# Nanobody mutations at the interface with a GreA/GreB N-terminal domain-containing protein

The target was the transcription elongation factor GreA/GreB N-terminal domain-containing protein from Candidatus Amesbacteria.

Target sequence: MKISQLEEKLAELRGQLQRLETEEAEKIRRKRMLADMGDDFRENEGAKMVMEDHNLLHMRIFKLKKEIYEIKKALAAARGYNP

Starting nanobody, numbered sequentially along the chain: QVQLVESGGGLVQPGGSLRLSCAASGSIIDIFDMGWYRQAPGKQRELVAHISDRGTTKYADSVKGRFTISRDNAKNTVYLQMNSLKPEDTAVYYCNEVPFEVIYSGDLPGATPDSWGQGTQVTVSS

The predicted pose of the binder on its target:
């Protein structure tokens, strides 16, 4: 893969990561805020759903960060860096 | 071949300052998270300062407020400004990329790069 293609892919993945970290975290905070306004069984279910959303967010972020790191290694190699 | 070369170390009195430089022979500083590590005699190498590819910084508690990591992508160089130096800062200082495992976990001391430069000695005399 050419350097320009790797740079473009890296920029794309960074954009995806930024959106995921920002919007998904905001969504989870909003769901938690709405659930916390309740004072009964529904509040408990909202907290459980927020916790599950955090686990899914964490996994998606991990996988994306790993993919980004692989592209960084490929870009460094294409630029002549051989650690 | 691309190499990372540390410089700027020396002998300094407690309370003094030093600025370390890490020059790369290739254009890699802008794509990796970069870090400064140190190794005192008889101790394991430790990460003391980290700068992300987006410019976010993080420091070990032992140096927070005294050390500043920075990056100049145009010069392909990473710096460590060390102020208020203490005898316990005496070590060989190394720069390197910060591996994915450290970036993700933040506290994985066993995940270090496989290869290292010669480093630069910092000695703070008591």
């Amino acid at each position: 893969m050419k350097i320009s293609q790797l740079e473009e892919k890296l920029a794309e993945l960074r954009g995806q990561l930024q959106r995921l970290e920002t919007e998904e975290a905001e969504k989870i905070r909003r769901k938690r805020m709405l659930a916390d306004m309740g004072d009964d069984f529904r509040e408990n279910e909202g907290a459980k759903m927020v916790m599950e959303d955090h686990n899914l967010l964490h996994m998606r972020i991990f996988k994306l960060k790993k993919e980004i790191y692989e592209i960084k290694k490929a870009l460094a190699a294409a630029r002549g860096y051989n650690p | 071949q691309v190499q990372l070369v540390e410089s700027g170390g020396g002998l300094v009195q407690p309370g003094g300052s030093l600025r370390l430089s890490c020059a790369a022979s290739g254009s890699i500083i802008d794509i990796f998270d970069m870090g400064w590590y140190r190794q005192a005699p008889g101790k394991q190498r430790e990460l003391v300062a980290h700068i992300s590819d987006r410019g976010t910084t993080k420091y070990a508690d032992s140096v927070k407020g005294r050390f500043t990591i920075s990056r100049d992508n145009a010069k392909n160089t990473v710096y460590l400004q060390m102020n208020s130096l203490k005898p316990e800062d005496t070590a060989v200082y190394y720069c390197n990329e910060v591996p994915f495992e450290v970036i993700y976990s933040g506290d994985l001391p066993g995940a270090t790069p496989d290869s290292w430069g010669q480093g630069t000695q910092v000695t703070v005399s008591s």

All structures and binding effects described here were computed, and none was measured.

## CDR1 and CDR3 on the target's helical surface

With I28S/Y104E, in trial 1, the predicted association of the binder with the target deteriorated. In CDR1, I28 had packed against target A76 and Y81, while Y104 in CDR3 had hydrogen-bonded to target H58 and rested on F62. The variant could not be placed reliably. Both mutations removed nonpolar surface, a plausible cost, but their effects could not be separated.

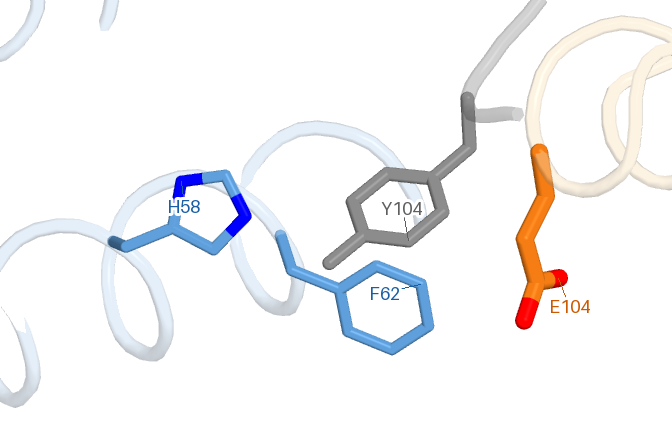
Y104E near target H58 and F62, with the old side chain in gray, the new one in orange and target residues in blue, as in all close-ups. The close-ups each come from a single predicted structure, whose polar contacts are dashed; the text counts only contacts that most of the models share.

With D30E, in trial 2, the binder was predicted to grip the target about the same. D30 of CDR1 had formed a salt bridge with target R79. Glutamate retained the charge on a longer side chain, but an uncertain pose left the fate of the bridge unknown. The starting sequence remained the working design.

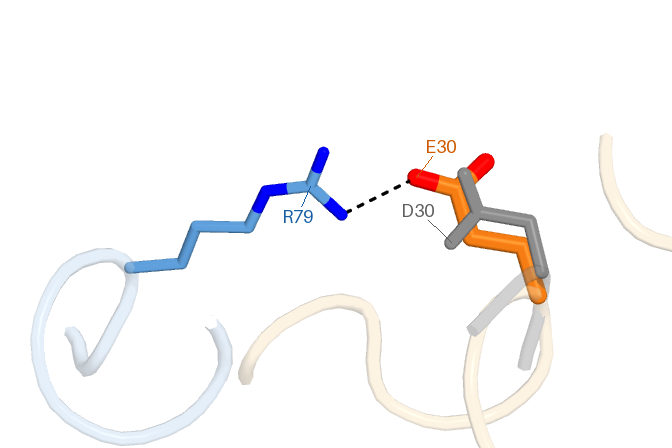
D30E beside target R79.

After F32Y/Y104N, in trial 3, predicted binding was tentatively reduced. F32 of CDR1 had lain among target Y69, K72, K73, A76 and Y81, and Y104 against target H58 and F62. No dependable pose emerged. Either the added hydroxyl at 32 or the missing ring at 104 might have been responsible, and neither mutation was kept.

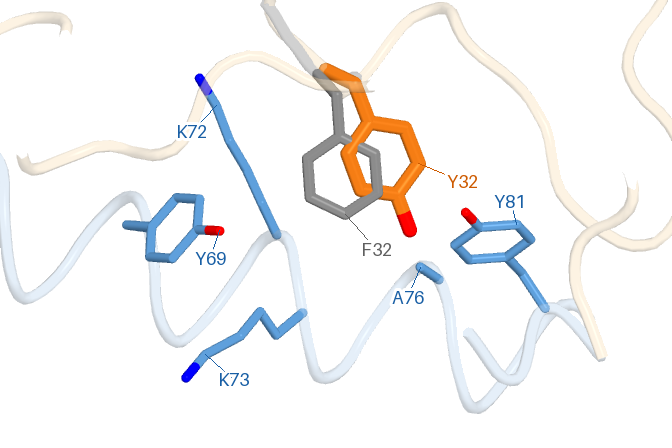
F32Y among target Y69, K72, K73, A76 and Y81, with the variant laid onto the earlier design's pose.

In trial 4, F100D was expected to raise affinity for the target, and it entered the working design. The CDR3 phenylalanine had packed against target F62, K65, K66 and Y69, whereas the aspartate only grazed K65. Binder I31 gained a backbone hydrogen bond to target R14 and packing against K72 and R79. Binder F32 lost target Y81, and binder Y104 lost H58 and F62. These exchanges did not clearly explain the gain, although an acid may have suited a helix so rich in lysine.

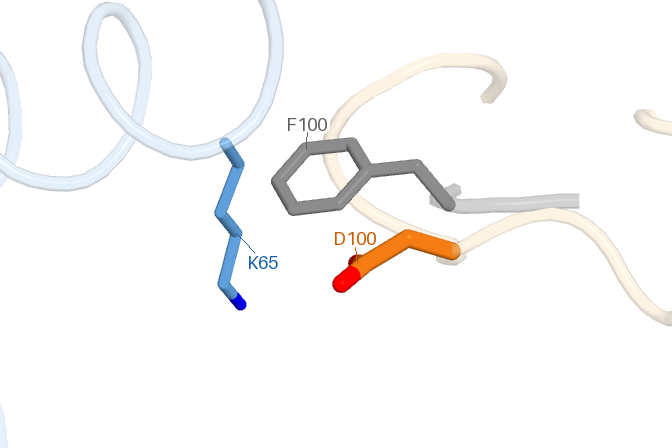
F100D near target K65, with the old binder laid onto the new pose.

Carrying F32D/D100N, in trial 5, the binder was predicted to bind far less strongly than the working design. F32 had been packing against target Y69, K72 and A76, and D100 had lightly contacted target K65. The modelled complex became unreliable. The discarded pair had removed both a ring at 32 and a charge at 100, so this trial could not apportion the loss.

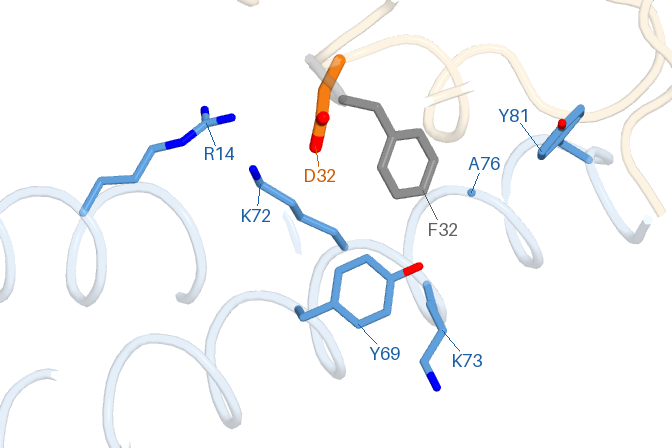
F32D with target R14, Y69, K72, K73, A76 and Y81, the variant laid onto the earlier design's pose.

## The target's C-terminal loop and the binder's periphery

In trial 6, I28Y made the nanobody a tighter binder in the predictions and was carried forward. Isoleucine had touched target A76 and Y81, while tyrosine packed against Y81 alone, perhaps profiting from contact between two aromatic rings. Binder S27 exchanged its backbone hydrogen bond to target R79 for backbone and side-chain bonds to Y81. Binder D33 gained a salt bridge with target K72, and binder I31 lost its bond to target R14.

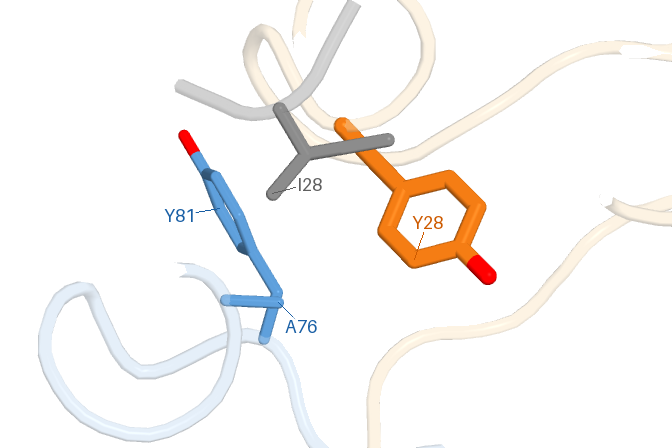
I28Y beside target A76 and Y81.

With K58N/E97M, in trial 7, the modelled association improved, and both mutations joined the working design. Binder position 58, in CDR2, had no persistent target contact as either residue. In CDR3, M97 preserved the packing of E97 against target Y69 but gave up its hydrogen bond. Binder Y28 gained a hydrogen bond to the backbone of target N82, and binder I31 one through its own backbone to target K72, while binder V2 and S27 lost their packing and hydrogen bonds, respectively, to target Y81. Methionine may have suited the Y69 ring better than a carboxylate did, but neither mutation was tested alone.

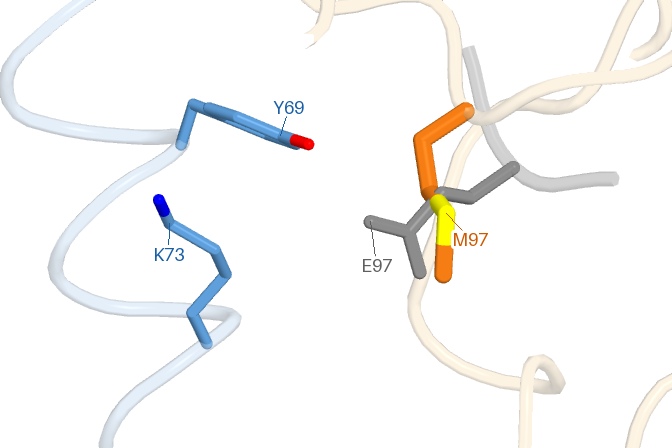
E97M near target Y69 and K73.

With S105T, in trial 8, the computed grip on the target stayed about the same. Neither serine nor threonine at this CDR3 position made lasting contact with the target, so the extra methyl group presumably had little to act on. Serine was retained.

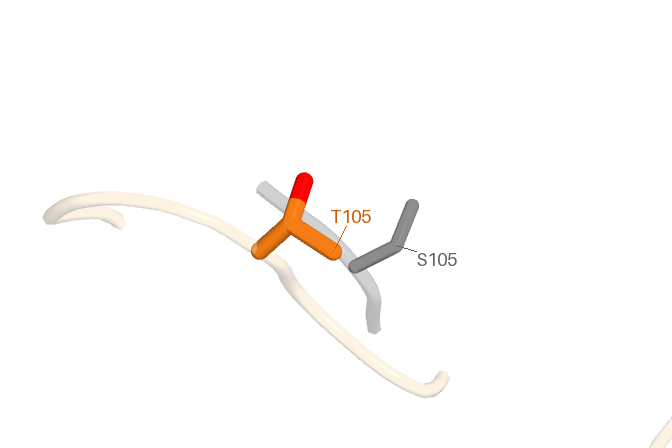
S105T, with the old binder laid onto the new pose and no target residue close enough to be drawn.

After G26F, in trial 9, predicted binding was sharply reduced. The CDR1 glycine had only brushed target Y81, and the variant had no trustworthy pose. A bulky ring may have crowded the target's loop or disturbed the shape of CDR1, and glycine stayed in the working design.

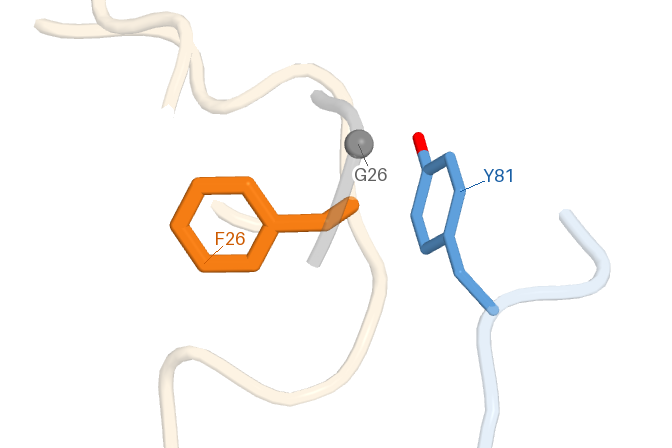
G26F near target Y81, with the variant laid onto the earlier design's pose.

## The target surface from Y69 to P83

In trial 10, F32D alone was expected to lower affinity greatly and was rejected. The phenylalanine had packed against target Y69, K72, K73 and A76, and without it no convincing complex was obtained. Although two of these neighbours were lysines, an acid was no substitute, probably because the ring had used their hydrocarbon stems rather than their charged tips. This mutation could by itself have accounted for the loss in trial 5.

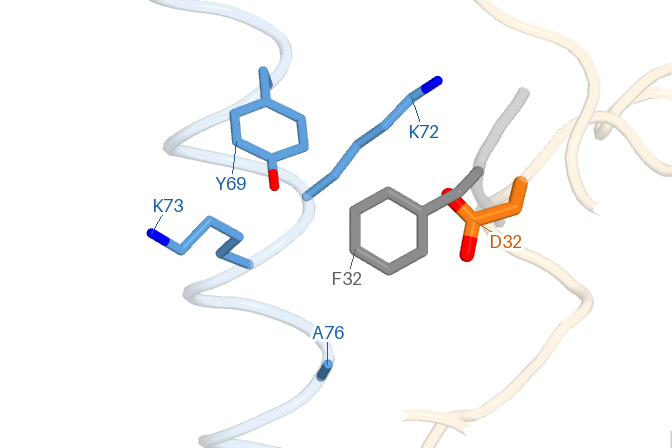
F32D among target Y69, K72, K73 and A76.

Given F32D/P99G, in trial 11, the binder was predicted to bind far less strongly. Beyond removing the ring from the same target patch, this pair replaced a CDR3 proline that had packed against target Y69 with a flexible glycine. The binding mode was unresolved, and the pair was dropped. Because F32D alone had caused a large loss, little could be concluded about P99G.

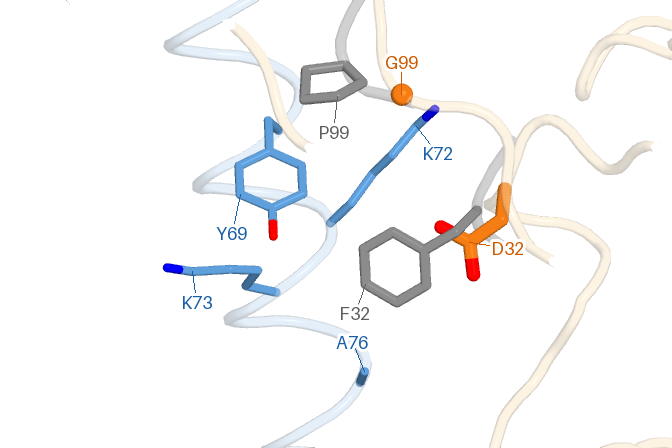
F32D/P99G near target Y69, K72, K73 and A76.

In trial 12, F32S made the nanobody a much looser binder by prediction and was not adopted. Serine was too small to reproduce the ring's packing against target Y69, K72, K73 and A76, and no firm pose was found. Since serine was uncharged, the result suggested that lost packing was enough to explain the effect of aspartate.

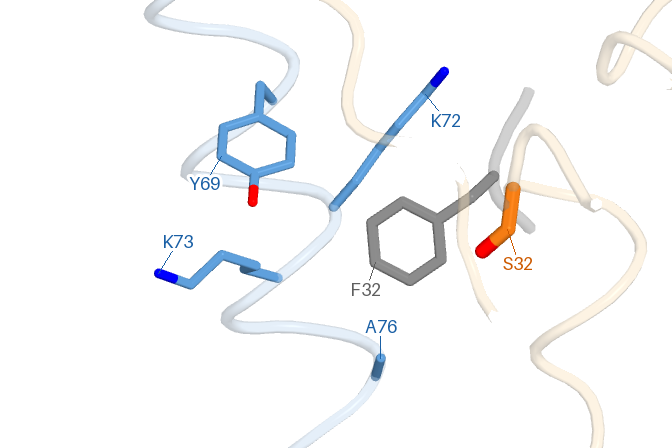
F32S among target Y69, K72, K73 and A76.

With Y28M/P99R, in trial 13, the computed association deteriorated, and the working design was unchanged. Y28 had packed against target Y81 and hydrogen-bonded to the N82 backbone, whereas M28 held no stable contact. R99 kept the proline's packing against target Y69 and added a salt bridge with E70, but it also brought a positive charge close to K73. The lost tyrosine contacts, the repulsion or both may have outweighed the new bridge.

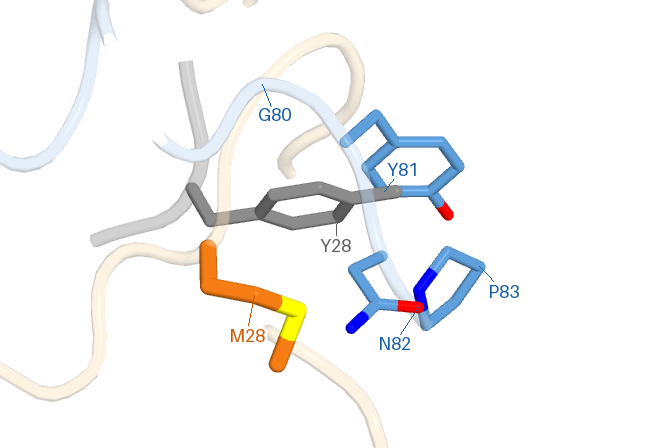
Y28M beside target G80, Y81, N82 and P83.

With F32V, in trial 14, the binder was predicted to grip the target far worse, so phenylalanine stayed. The variant could not be positioned with confidence. Valine was nonpolar but short and branched, and probably could not span target Y69, K72, K73 and A76 as the flat ring had. Hydrophobicity alone therefore appeared insufficient.

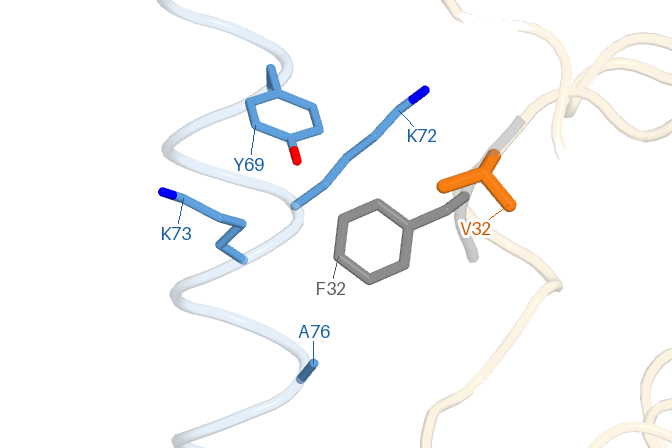
F32V among target Y69, K72, K73 and A76.

After Y28I, in trial 15, modelled binding was greatly reduced, and the tyrosine was retained. Isoleucine offered neither a ring for target Y81 nor a hydroxyl for the N82 backbone, and the pose became uncertain. This reversal cost more than I28Y had gained in trial 6, suggesting that the design had come to rely more on Y28 since K58N/E97M.

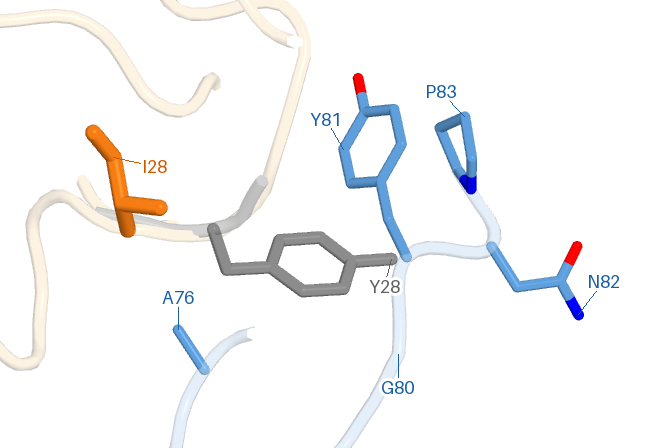
Y28I with target A76, G80, Y81, N82 and P83, the variant laid onto the earlier design's pose.

## The flanks of the interface and the CDR2 contact

In trial 16, V102L/G110I was expected to leave affinity essentially intact and was not carried forward. In CDR3, V102 had just reached target K65 and G110 had skimmed target F62. Neither larger replacement made a lasting contact, although binder Y28 gained packing against target G80. The added nonpolar bulk apparently found no partner.

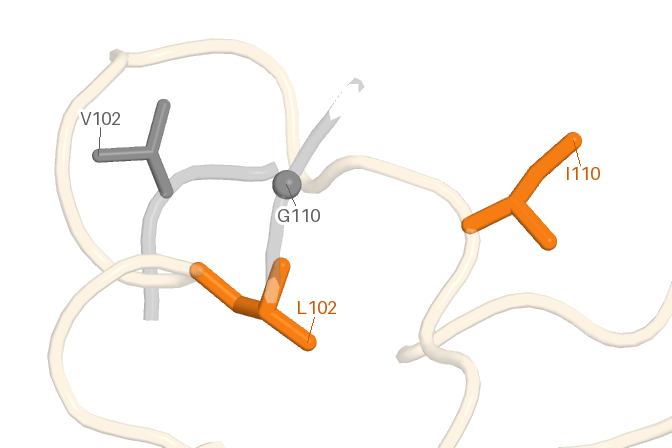
V102L/G110I, with the old binder laid onto the new pose and no target residue close enough to be drawn.

Bearing G26N/S27M, in trial 17, the binder was predicted to bind more strongly, and this variant became the working design. N26, like the glycine, only brushed target Y81. S27 had made slight contact with target A76 and Y81, whereas M27 packed against A76, and binder Y104 gained packing against target E24. Methionine covering the small nonpolar alanine was a plausible cause, though not an isolated one. Position 26 could evidently accept asparagine in this pair, so the effect of G26F had more likely reflected the ring than a strict need for glycine.

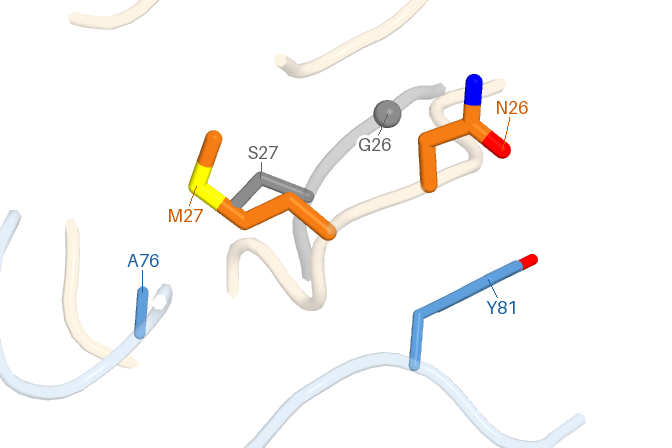
G26N/S27M beside target A76 and Y81.

In trial 18, Y28M/D53R made the nanobody a far looser predicted binder and was set aside. Y28 had engaged target Y81 and N82, and D53 in CDR2 had formed a salt bridge with target R14. The variant lacked a reliable pose. Arginine would be expected to repel R14, but the simultaneous removal of Y28 prevented any firm attribution.

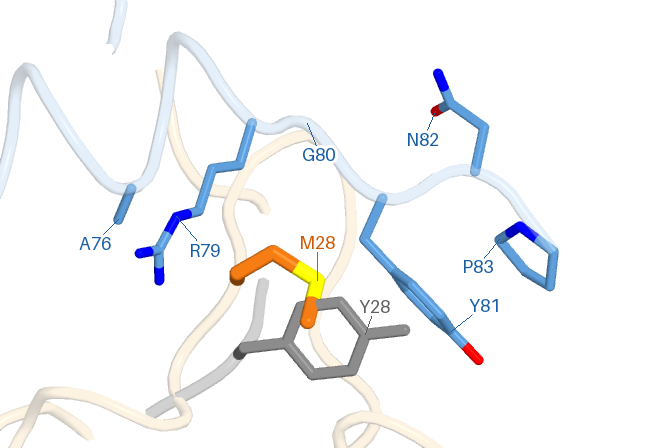
Y28M with target A76, R79, G80, Y81, N82 and P83.

With F32Y/D100I, in trial 19, the predicted association deteriorated severely. F32 had occupied its usual patch, and D100 by now packed against target K65, Y69 and K72 and formed a salt bridge with K72. No credible pose was obtained. Isoleucine could not make that bridge, and a hydroxyl at 32 may have been hard to accommodate, but the two effects remained entangled.

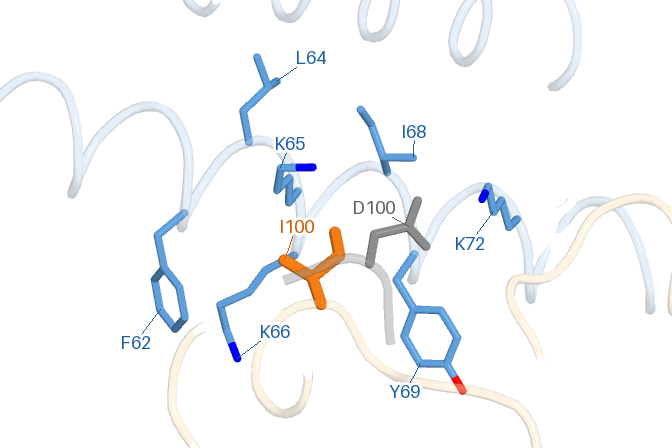
D100I with target F62, L64, K65, K66, I68, Y69 and K72, the variant laid onto the earlier design's pose.

## The resulting interface

The best design overall was that of trial 17, which carried G26N/S27M/I28Y/K58N/E97M/F100D. It was predicted to bind far better than the starting nanobody, with a confidently modelled interface.

Final sequence: QVQLVESGGGLVQPGGSLRLSCAASNMYIDIFDMGWYRQAPGKQRELVAHISDRGTTNYADSVKGRFTISRDNAKNTVYLQMNSLKPEDTAVYYCNMVPDEVIYSGDLPGATPDSWGQGTQVTVSS

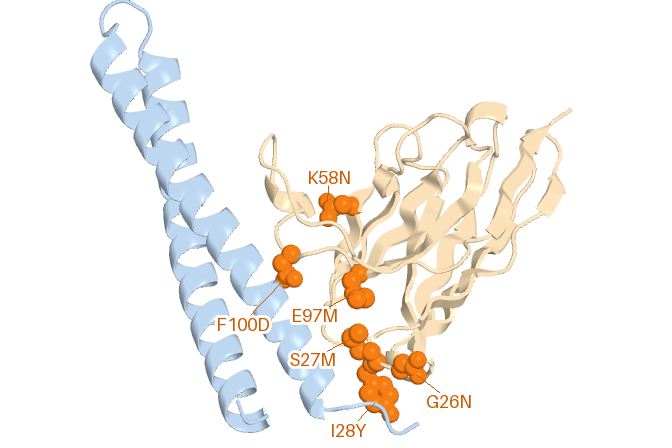
The whole final complex, with the target in pale blue, the binder in pale orange and side chains that differ from the start as orange spheres.

The predictions most clearly favored two aromatic residues in the binder's CDR1. Phenylalanine at 32 covered target Y69, K72, K73 and A76, and tyrosine at 28 packed against target Y81 while hydrogen-bonding to the N82 backbone. Around them, binder M27 lay on target A76, and binder I31 packed against target K72 and L75, with a backbone hydrogen bond to K72.

The favored design also met the target's basic residues with acids. Aspartate at binder position 100 was preferred to phenylalanine and ultimately paired with target K72, while binder D53 paired with target R14 and binder E101 with target K66. Further CDR3 contacts came from P99 on target Y69, Y104 on target E24, H58, I61, F62 and K65, and S105 and L108 on target F62. Of these CDR2 and CDR3 positions, only 100 was shown to matter by a single mutation.

The predictions argued against small or acidic residues at binder position 32, isoleucine at 28 and phenylalanine at 26. Less certainly, because they came only in pairs, they disfavored tyrosine at 32, methionine at 28, arginine at 53 or 99, and removal of the acid at 100 or the ring at 104. Extra bulk at 102, 105 and 110 brought no predicted benefit.